The target is an SseB protein N-terminal domain-containing protein from Streptomyces.

Target sequence: MSLADEVAAAHAGEPNPAALVGEFRRTPVLMPLVNDSLMSAELSGIRWLYAFSDEQELARFAMSRGAARDAELPYARAVGARLLDVVIPAIEGPAGVVLDAGSAQGMVFPPVSGIVPDSVAIDLTEPGPTASGPGAPVSGGAA

Starting minibinder: QNLDKQEPQRRLSLLEAYERMVAAGTYHPGEAEAEEDESDNSPVARLIRIFRRLARAPAVGRKV

Predicted structure:
Amino acid sequence: MSLADEVAAAHAGEPNPAALVGEFRRTPVLMPLVNDSLMSAELSGIRWLYAFSDEQELARFAMSRGAARDAELPYARAVGARLLDVVIPAIEGPAGVVLDAGSAQGMVFPPVSGIVPDSVAIDLTEPGPTASGPGAPVSGGAA
Amino acid sequence: QNLDKQEPQRRLSLLEAYERMVAAGTYHPGEAEAEEDESDNSPVARLIRIFRRLARAPAVGRKV
Repeated sequence: MSLADEVAAAHAGEPNPAALVGEFRRTPVLMPLVNDSLMSAELSGIRWLYAFSDEQELARFAMSRGAARDAELPYARAVGARLLDVVIPAIEGPAGVVLDAGSAQGMVFPPVSGIVPDSVAIDLTEPGPTASGPGAPVSGGAA
Repeated sequence: QNLDKQEPQRRLSLLEAYERMVAAGTYHPGEAEAEEDESDNSPVARLIRIFRRLARAPAVGRKV
């Protein structure tokens, strides 16, 4: 089961949180750079790092945002585990990852236990608006 | 990101990427997104809404 398979299952209402995180951790991803720093955005009190499965996904995102067709886009490459275990803890404040923004089949990885190290998980260090991540079981008021 | 300056700078040529996507039949400009159901408060629905909003969010470089 690949990362793409697990993401597709989540969009179909059948997420497997542990498998999603496990596949992401083993998957090389591309991280676009802005002024020699990792591209990110703040939403819902969390700093989201942009990560892409391959150059096509990065290109699709950039073109959808109006990048010039002749642009050259600098990026870094790392496996997802390095993002979650090294990069995220180095960021001041709560941070997560958005995978394949702008596509129909992407995912977010919020800074919660089971996804990021416990030392920076917001459900362990402070209460936050997003205590459950994409890897969490689907357990809201339905059960 | 400045931890190992020996790594080669990676760059993506958008023109070459566009040409590869057209050749493979995977470039779909103007694709419509499904409407969001704002009343669905399940954890998955909330994460999907966050994901979709990040496609348009103002992005910046963040020093680590």

All structures and outcomes here are computed predictions, not experimental measurements.

Does L14W+L54Y enhance binding over the parent sequence (the best design so far, initially the starting one)? No, it is predicted to reduce binding. Binder L14 rests against target A59, A62, M63, A67 and L73, and binder L54 against target L43, W48 and V98. The variant cannot be placed reliably. Large rings may overfill these hydrophobic sites, but this trial cannot separate the edits.

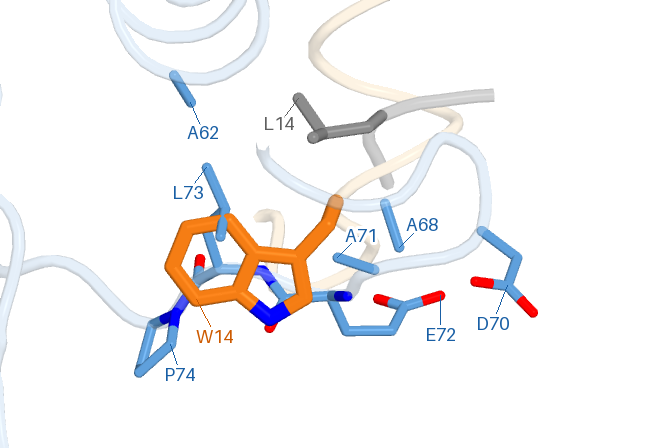
L14W is laid onto the parent's pose near target A62, A71 and L73, with the old side chain gray, the new one orange and target residues blue. Here and below, any dashes link polar atoms that lie close in one sampled model; only those that persist from model to model count as bonds in the text.

Would you expect T26D to help the binder engage the target? No, predicted engagement seems unaffected. Binder T26, in a loop, forms a backbone hydrogen bond to target R60. Aspartate only grazes that arginine, and no salt bridge forms despite their opposite charges.

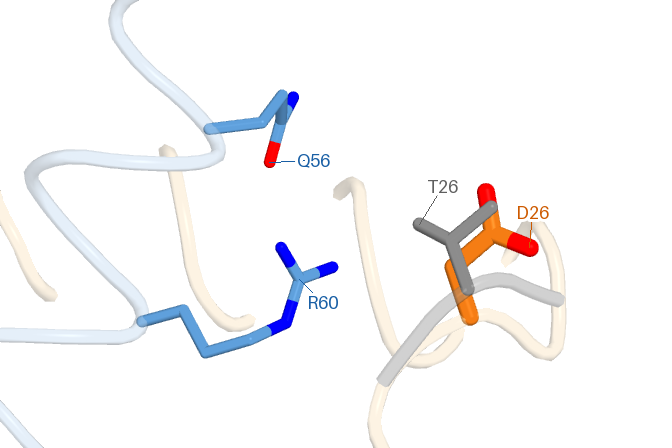
T26D is shown with target Q56 and R60.

Will A32E let the binder engage the target more strongly? No, about as strongly in the prediction. Neither residue at this loop position keeps a steady hold on the target. Elsewhere, binder V64 gains contact with target V87, without evident benefit.

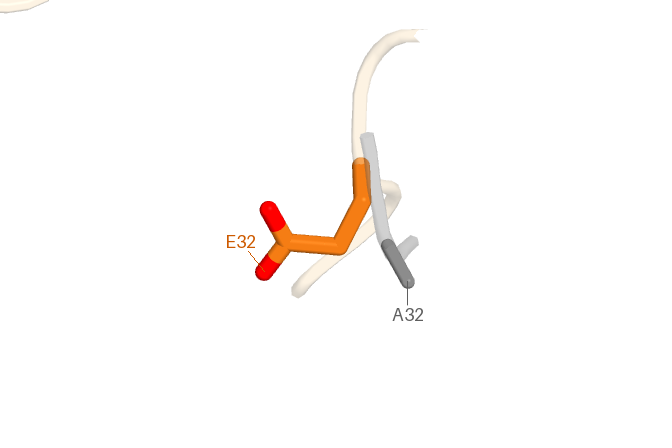
A32E is shown with no target residue close enough to draw.

Is the L15Y variant worse at binding than the parent sequence? No, they are predicted to be comparable. Binder position 15, in the first helix, keeps its backbone hydrogen bond to target R69. A bond between backbones plausibly leaves the side chain free to vary.

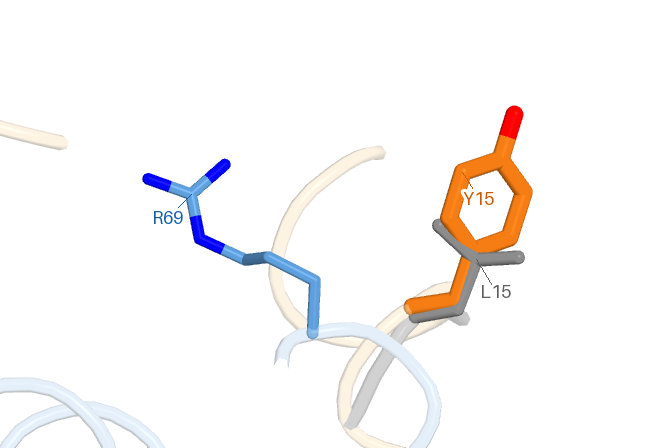
L15Y is shown beside target R69.

Does D4L+E7M leave binding better or worse than in the parent sequence? Far better, by prediction, and this variant becomes the parent sequence. Binder D4 and E7, in the N-terminal loop, have no stable target partners. Now L4 lies against target L33, S37 and L38, and M7 against target A76.

Their neighbors join in: binder L3 meets target V86, binder Q6 hydrogen-bonds to target R82, and binder P8 pairs its backbone with target R77, although binder R10 loses its packing there. Replacing charges with hydrophobic side chains seems to settle the whole segment onto a largely nonpolar surface. The credit belongs to the edits jointly.

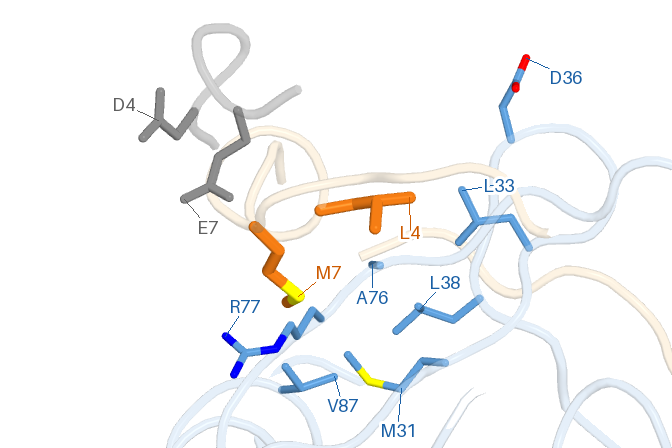
D4L+E7M is shown near target L33, L38 and A76, with the old binder laid onto the new pose.

Would the L54F variant be preferred over the parent sequence? No, the parent is predicted to bind far better. Binder L54, in the second helix, nestles among target L43, W48 and V98, whereas the variant finds no dependable pose. Phenylalanine is also hydrophobic, so size or shape is the likely problem, consistent with the trial containing L54Y.

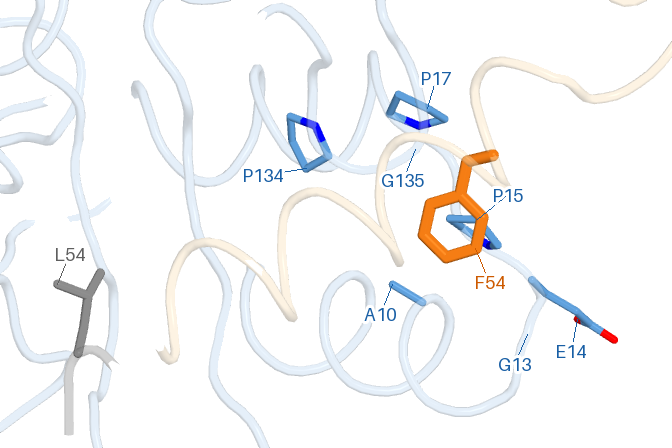
L54F is laid onto the parent's pose, with target A10, E14, P15 and P17 among the residues drawn.

Does F51Y enhance binding to the target? No, it reduces predicted binding. Binder F51, in the second helix, touches target V98, D100, A101, S103, G106, M107 and V108. Tyrosine hydrogen-bonds to the backbone of target D100, S103 and G106, but stops packing against V98, S103 and V108. The new bonds may not repay that loss and the cost of stripping water from the hydroxyl.

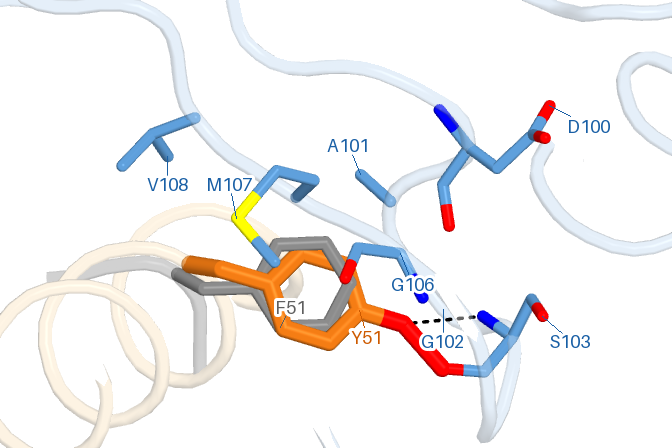
F51Y is shown with target D100, S103, G106 and M107.

Would you expect V44Y to help the binder engage the target? No, computed engagement seems unaffected. In this parent sequence, V44 of the second helix has no lasting target contact, and tyrosine merely brushes target A10 and H11. The position probably lies at the rim of the interface.

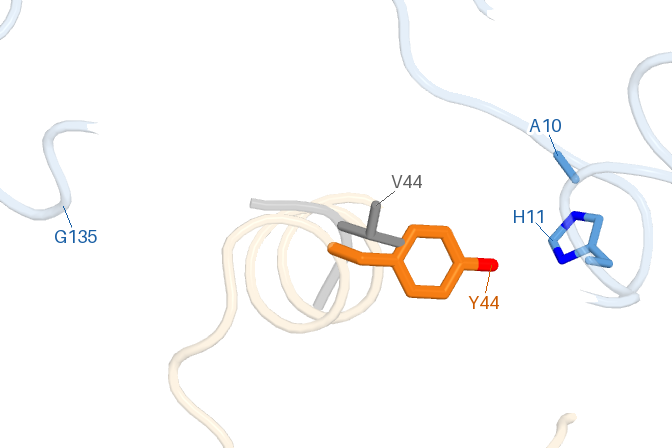
V44Y is shown with target A10, H11 and G135.

Will V64W let the binder engage the target more strongly? No, far less strongly in the prediction. The binder's terminal V64 sits against target L38, V87 and I91, and tryptophan trades V87 for L49. Nearby, binder V60 and R62 lose backbone hydrogen bonds to target S40 and L38, respectively. The bulky ring may pry the binder's second strand away from its partner.

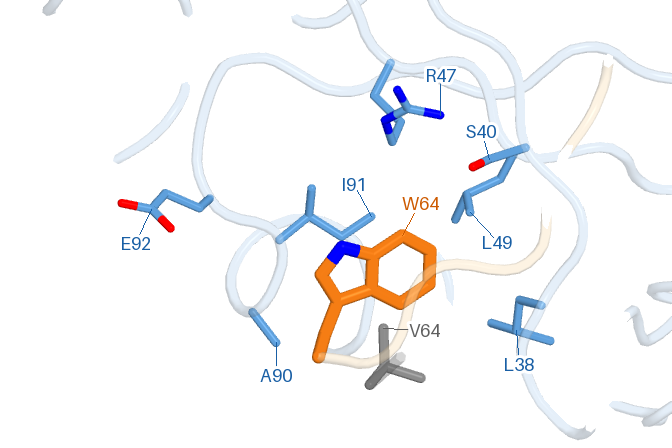
V64W is shown with target L38, S40, L49 and I91.

Is the R62I variant worse at binding than the parent sequence? No, it is predicted to be better, and it becomes the parent sequence. Binder R62, in the second strand, puts a positive charge near target R47. Isoleucine keeps the backbone bond to target L38 and the contacts with R47 and I91, while adding packing against L38 and S40. Relief of charge repulsion and a branched side chain suited to strands probably both help.

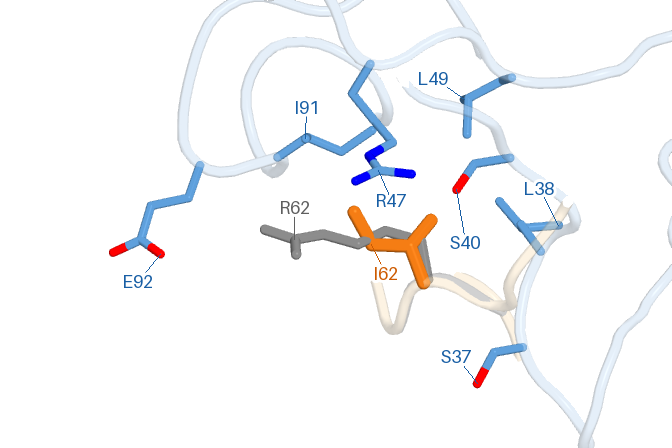
R62I is shown with target L38, S40, R47 and I91.

Does Y27A+E31K leave binding better or worse? Neither; predicted binding looks about equal. Binder Y27 leans on target M63, while alanine only skims target R60. Binder E31 has no steady partner, and lysine just reaches target A104. These loop side chains seem to matter little, though opposing effects could cancel.

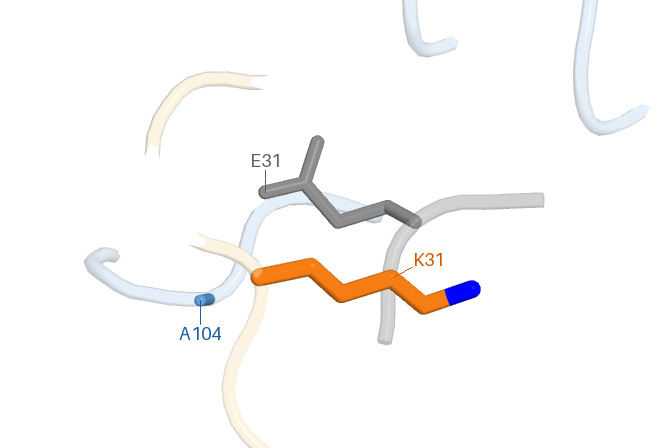
E31K is shown near target A104, with the old binder laid onto the new pose.

Would the G61E variant be preferred over the parent sequence? No, the parent is expected to bind better. Binder G61, in the second strand, makes only glancing contact with target V34, S37 and L38. Glutamate packs against V34 and S37, so the contacts do not explain the decline.

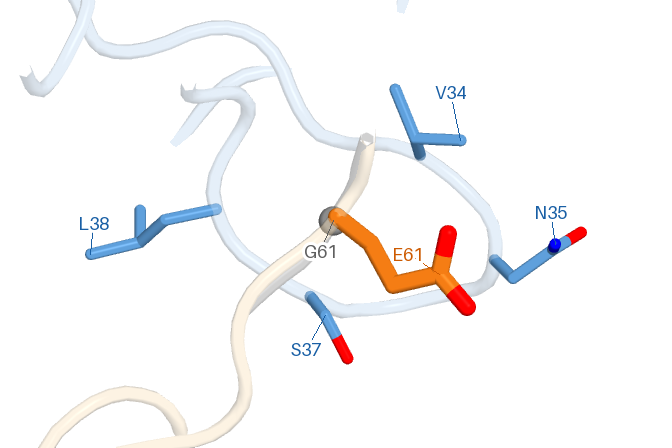
G61E is shown with target V34, N35, S37 and L38.

Does F51A enhance binding to the target? Yes, it enhances predicted binding, and the variant becomes the parent sequence. Alanine keeps contact with target G106 and M107 but gives up V98, D100 and A101, while binder A55 now reaches target A101. Together with F51Y, this suggests that a ring crowds the site and a small residue lets the helix sit more comfortably.

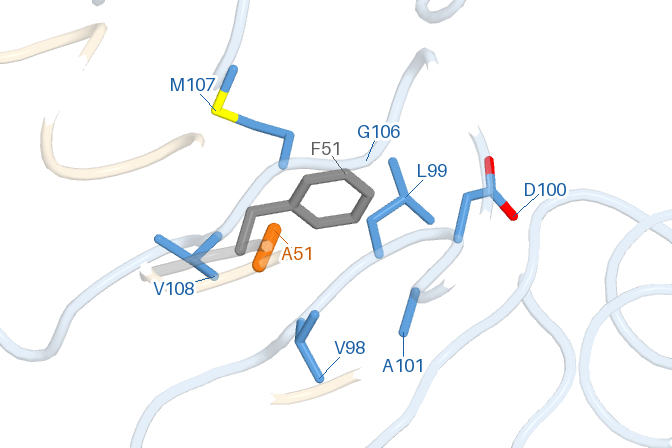
F51A is shown with target V98, A101, G106 and M107.

Would you expect M7F to help the binder engage the target? No, modelled engagement seems unaffected. Binder M7 lies against target A76 and A78, whereas phenylalanine meets A78, R82 and V87. Binder I62 also loses contact with target I91. The surface beneath this loop apparently accepts either hydrophobic side chain.

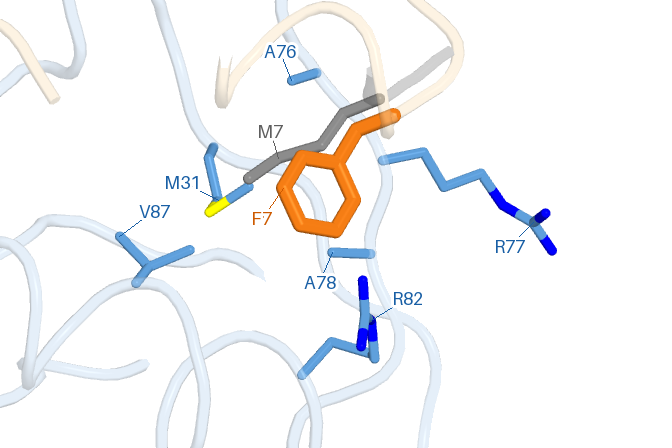
M7F is shown with target A76, A78, R82 and V87.

Will V60T let the binder engage the target more strongly? No, about as strongly by prediction. Threonine preserves this strand position's backbone bonds to target S40 and adds a hydrogen bond to target R47. Its valine-like shape probably maintains the strand, while the extra bond may merely replace one to water.

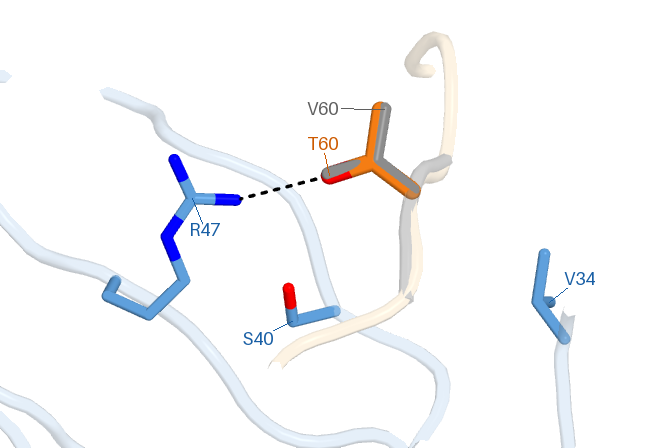
V60T is shown with target V34, S40 and R47.

Is the L54Q variant worse at binding than the parent sequence? Yes, it is predicted to be worse. Glutamine retains leucine's contacts with target L43, W48, Y50 and V98, along with the backbone bond to Y50. The likely cost is burying a polar amide among hydrophobic side chains.

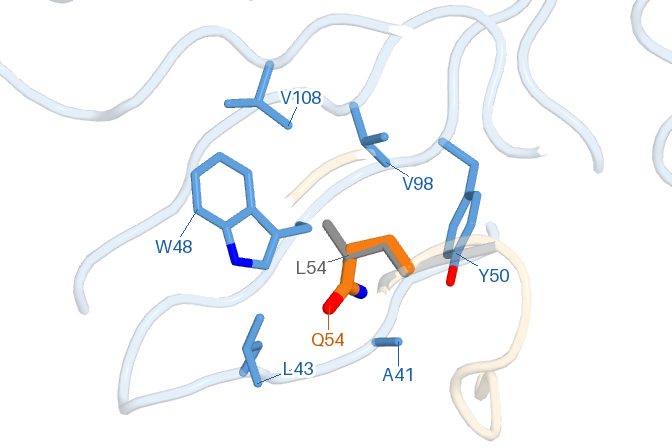
L54Q is shown with target L43, W48, Y50 and V98.

Does A59L+I62M leave binding better or worse? Neither; computed binding looks about equal. Binder A59, in a loop, touches target M39, and leucine also reaches Y50, F61 and R65. At binder position 62, methionine exchanges packing against target L38 and S40 for L49, keeping the backbone bond. The edits may each be neutral or may offset one another.

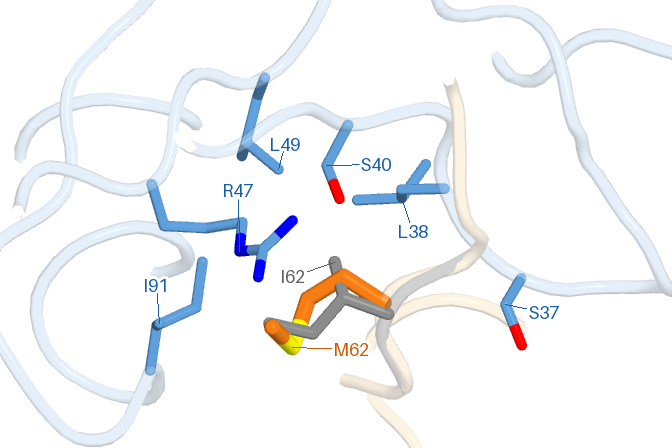
I62M is shown with target L38, R47, L49 and I91.

Would the R56K+V60T variant be preferred over the parent sequence? No; neither is predicted to bind better. Arginine and lysine at binder position 56, in the second helix, both only graze target R65. Binder T60 retains the backbone bonds to target S40. Binder R11 loses its salt bridge to target E72, with no evident net cost.

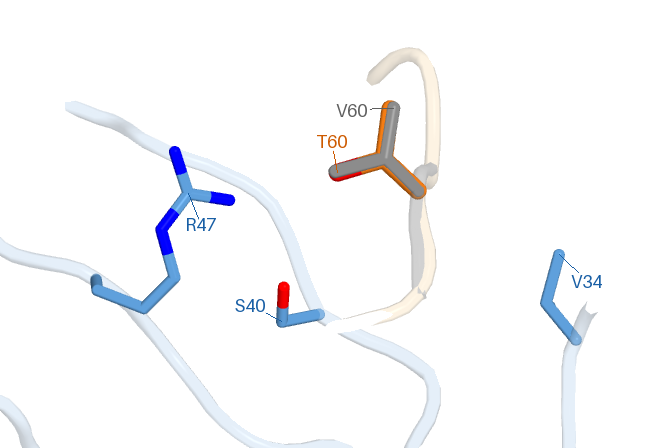
V60T is shown beside target V34, S40 and R47.

The best design overall carries D4L+E7M+F51A+R62I and is predicted to bind far better than the starting one.

Final sequence: QNLLKQMPQRRLSLLEAYERMVAAGTYHPGEAEAEEDESDNSPVARLIRIARRLARAPAVGIKV

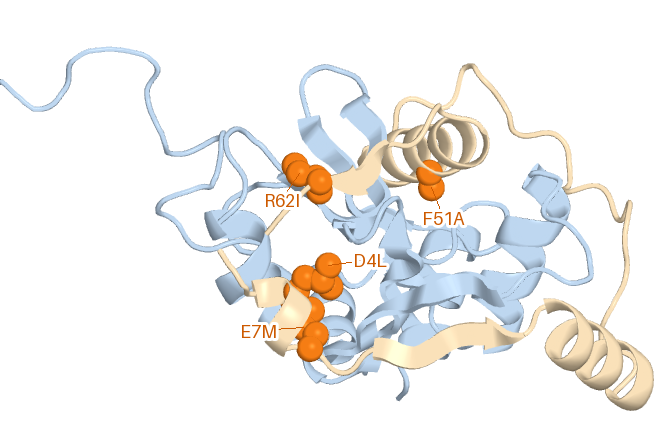
The final complex shows the target in pale blue and the binder in pale orange, with side chains that differ from the start as orange spheres.

The predictions favor a binder that pairs backbones with two stretches of target strand: binder P8, R10 and L12 with target R77, Y75 and L73, and binder V60 and I62 with target S40 and L38. They favor hydrophobic residues together at binder positions 4 and 7, with methionine or phenylalanine at 7, and an uncharged, hydrophobic residue at 62 beside target R47. In the binder's second helix, they prefer a small alanine at 51 and leucine at 54, facing target L43, W48, Y50 and V98. Binder L14 seats the first helix near target A59 and M63, though no trial tests it alone.

The predictions disfavor aromatic rings at binder positions 51 and 54, glutamine at 54, glutamate in place of G61, arginine at 62 and tryptophan in place of V64. They tolerate the substitutions tried at peripheral binder positions such as 26, 32 and 44. Overall, they appear to reward suitable size and polarity with intact strand pairing more than added contacts alone.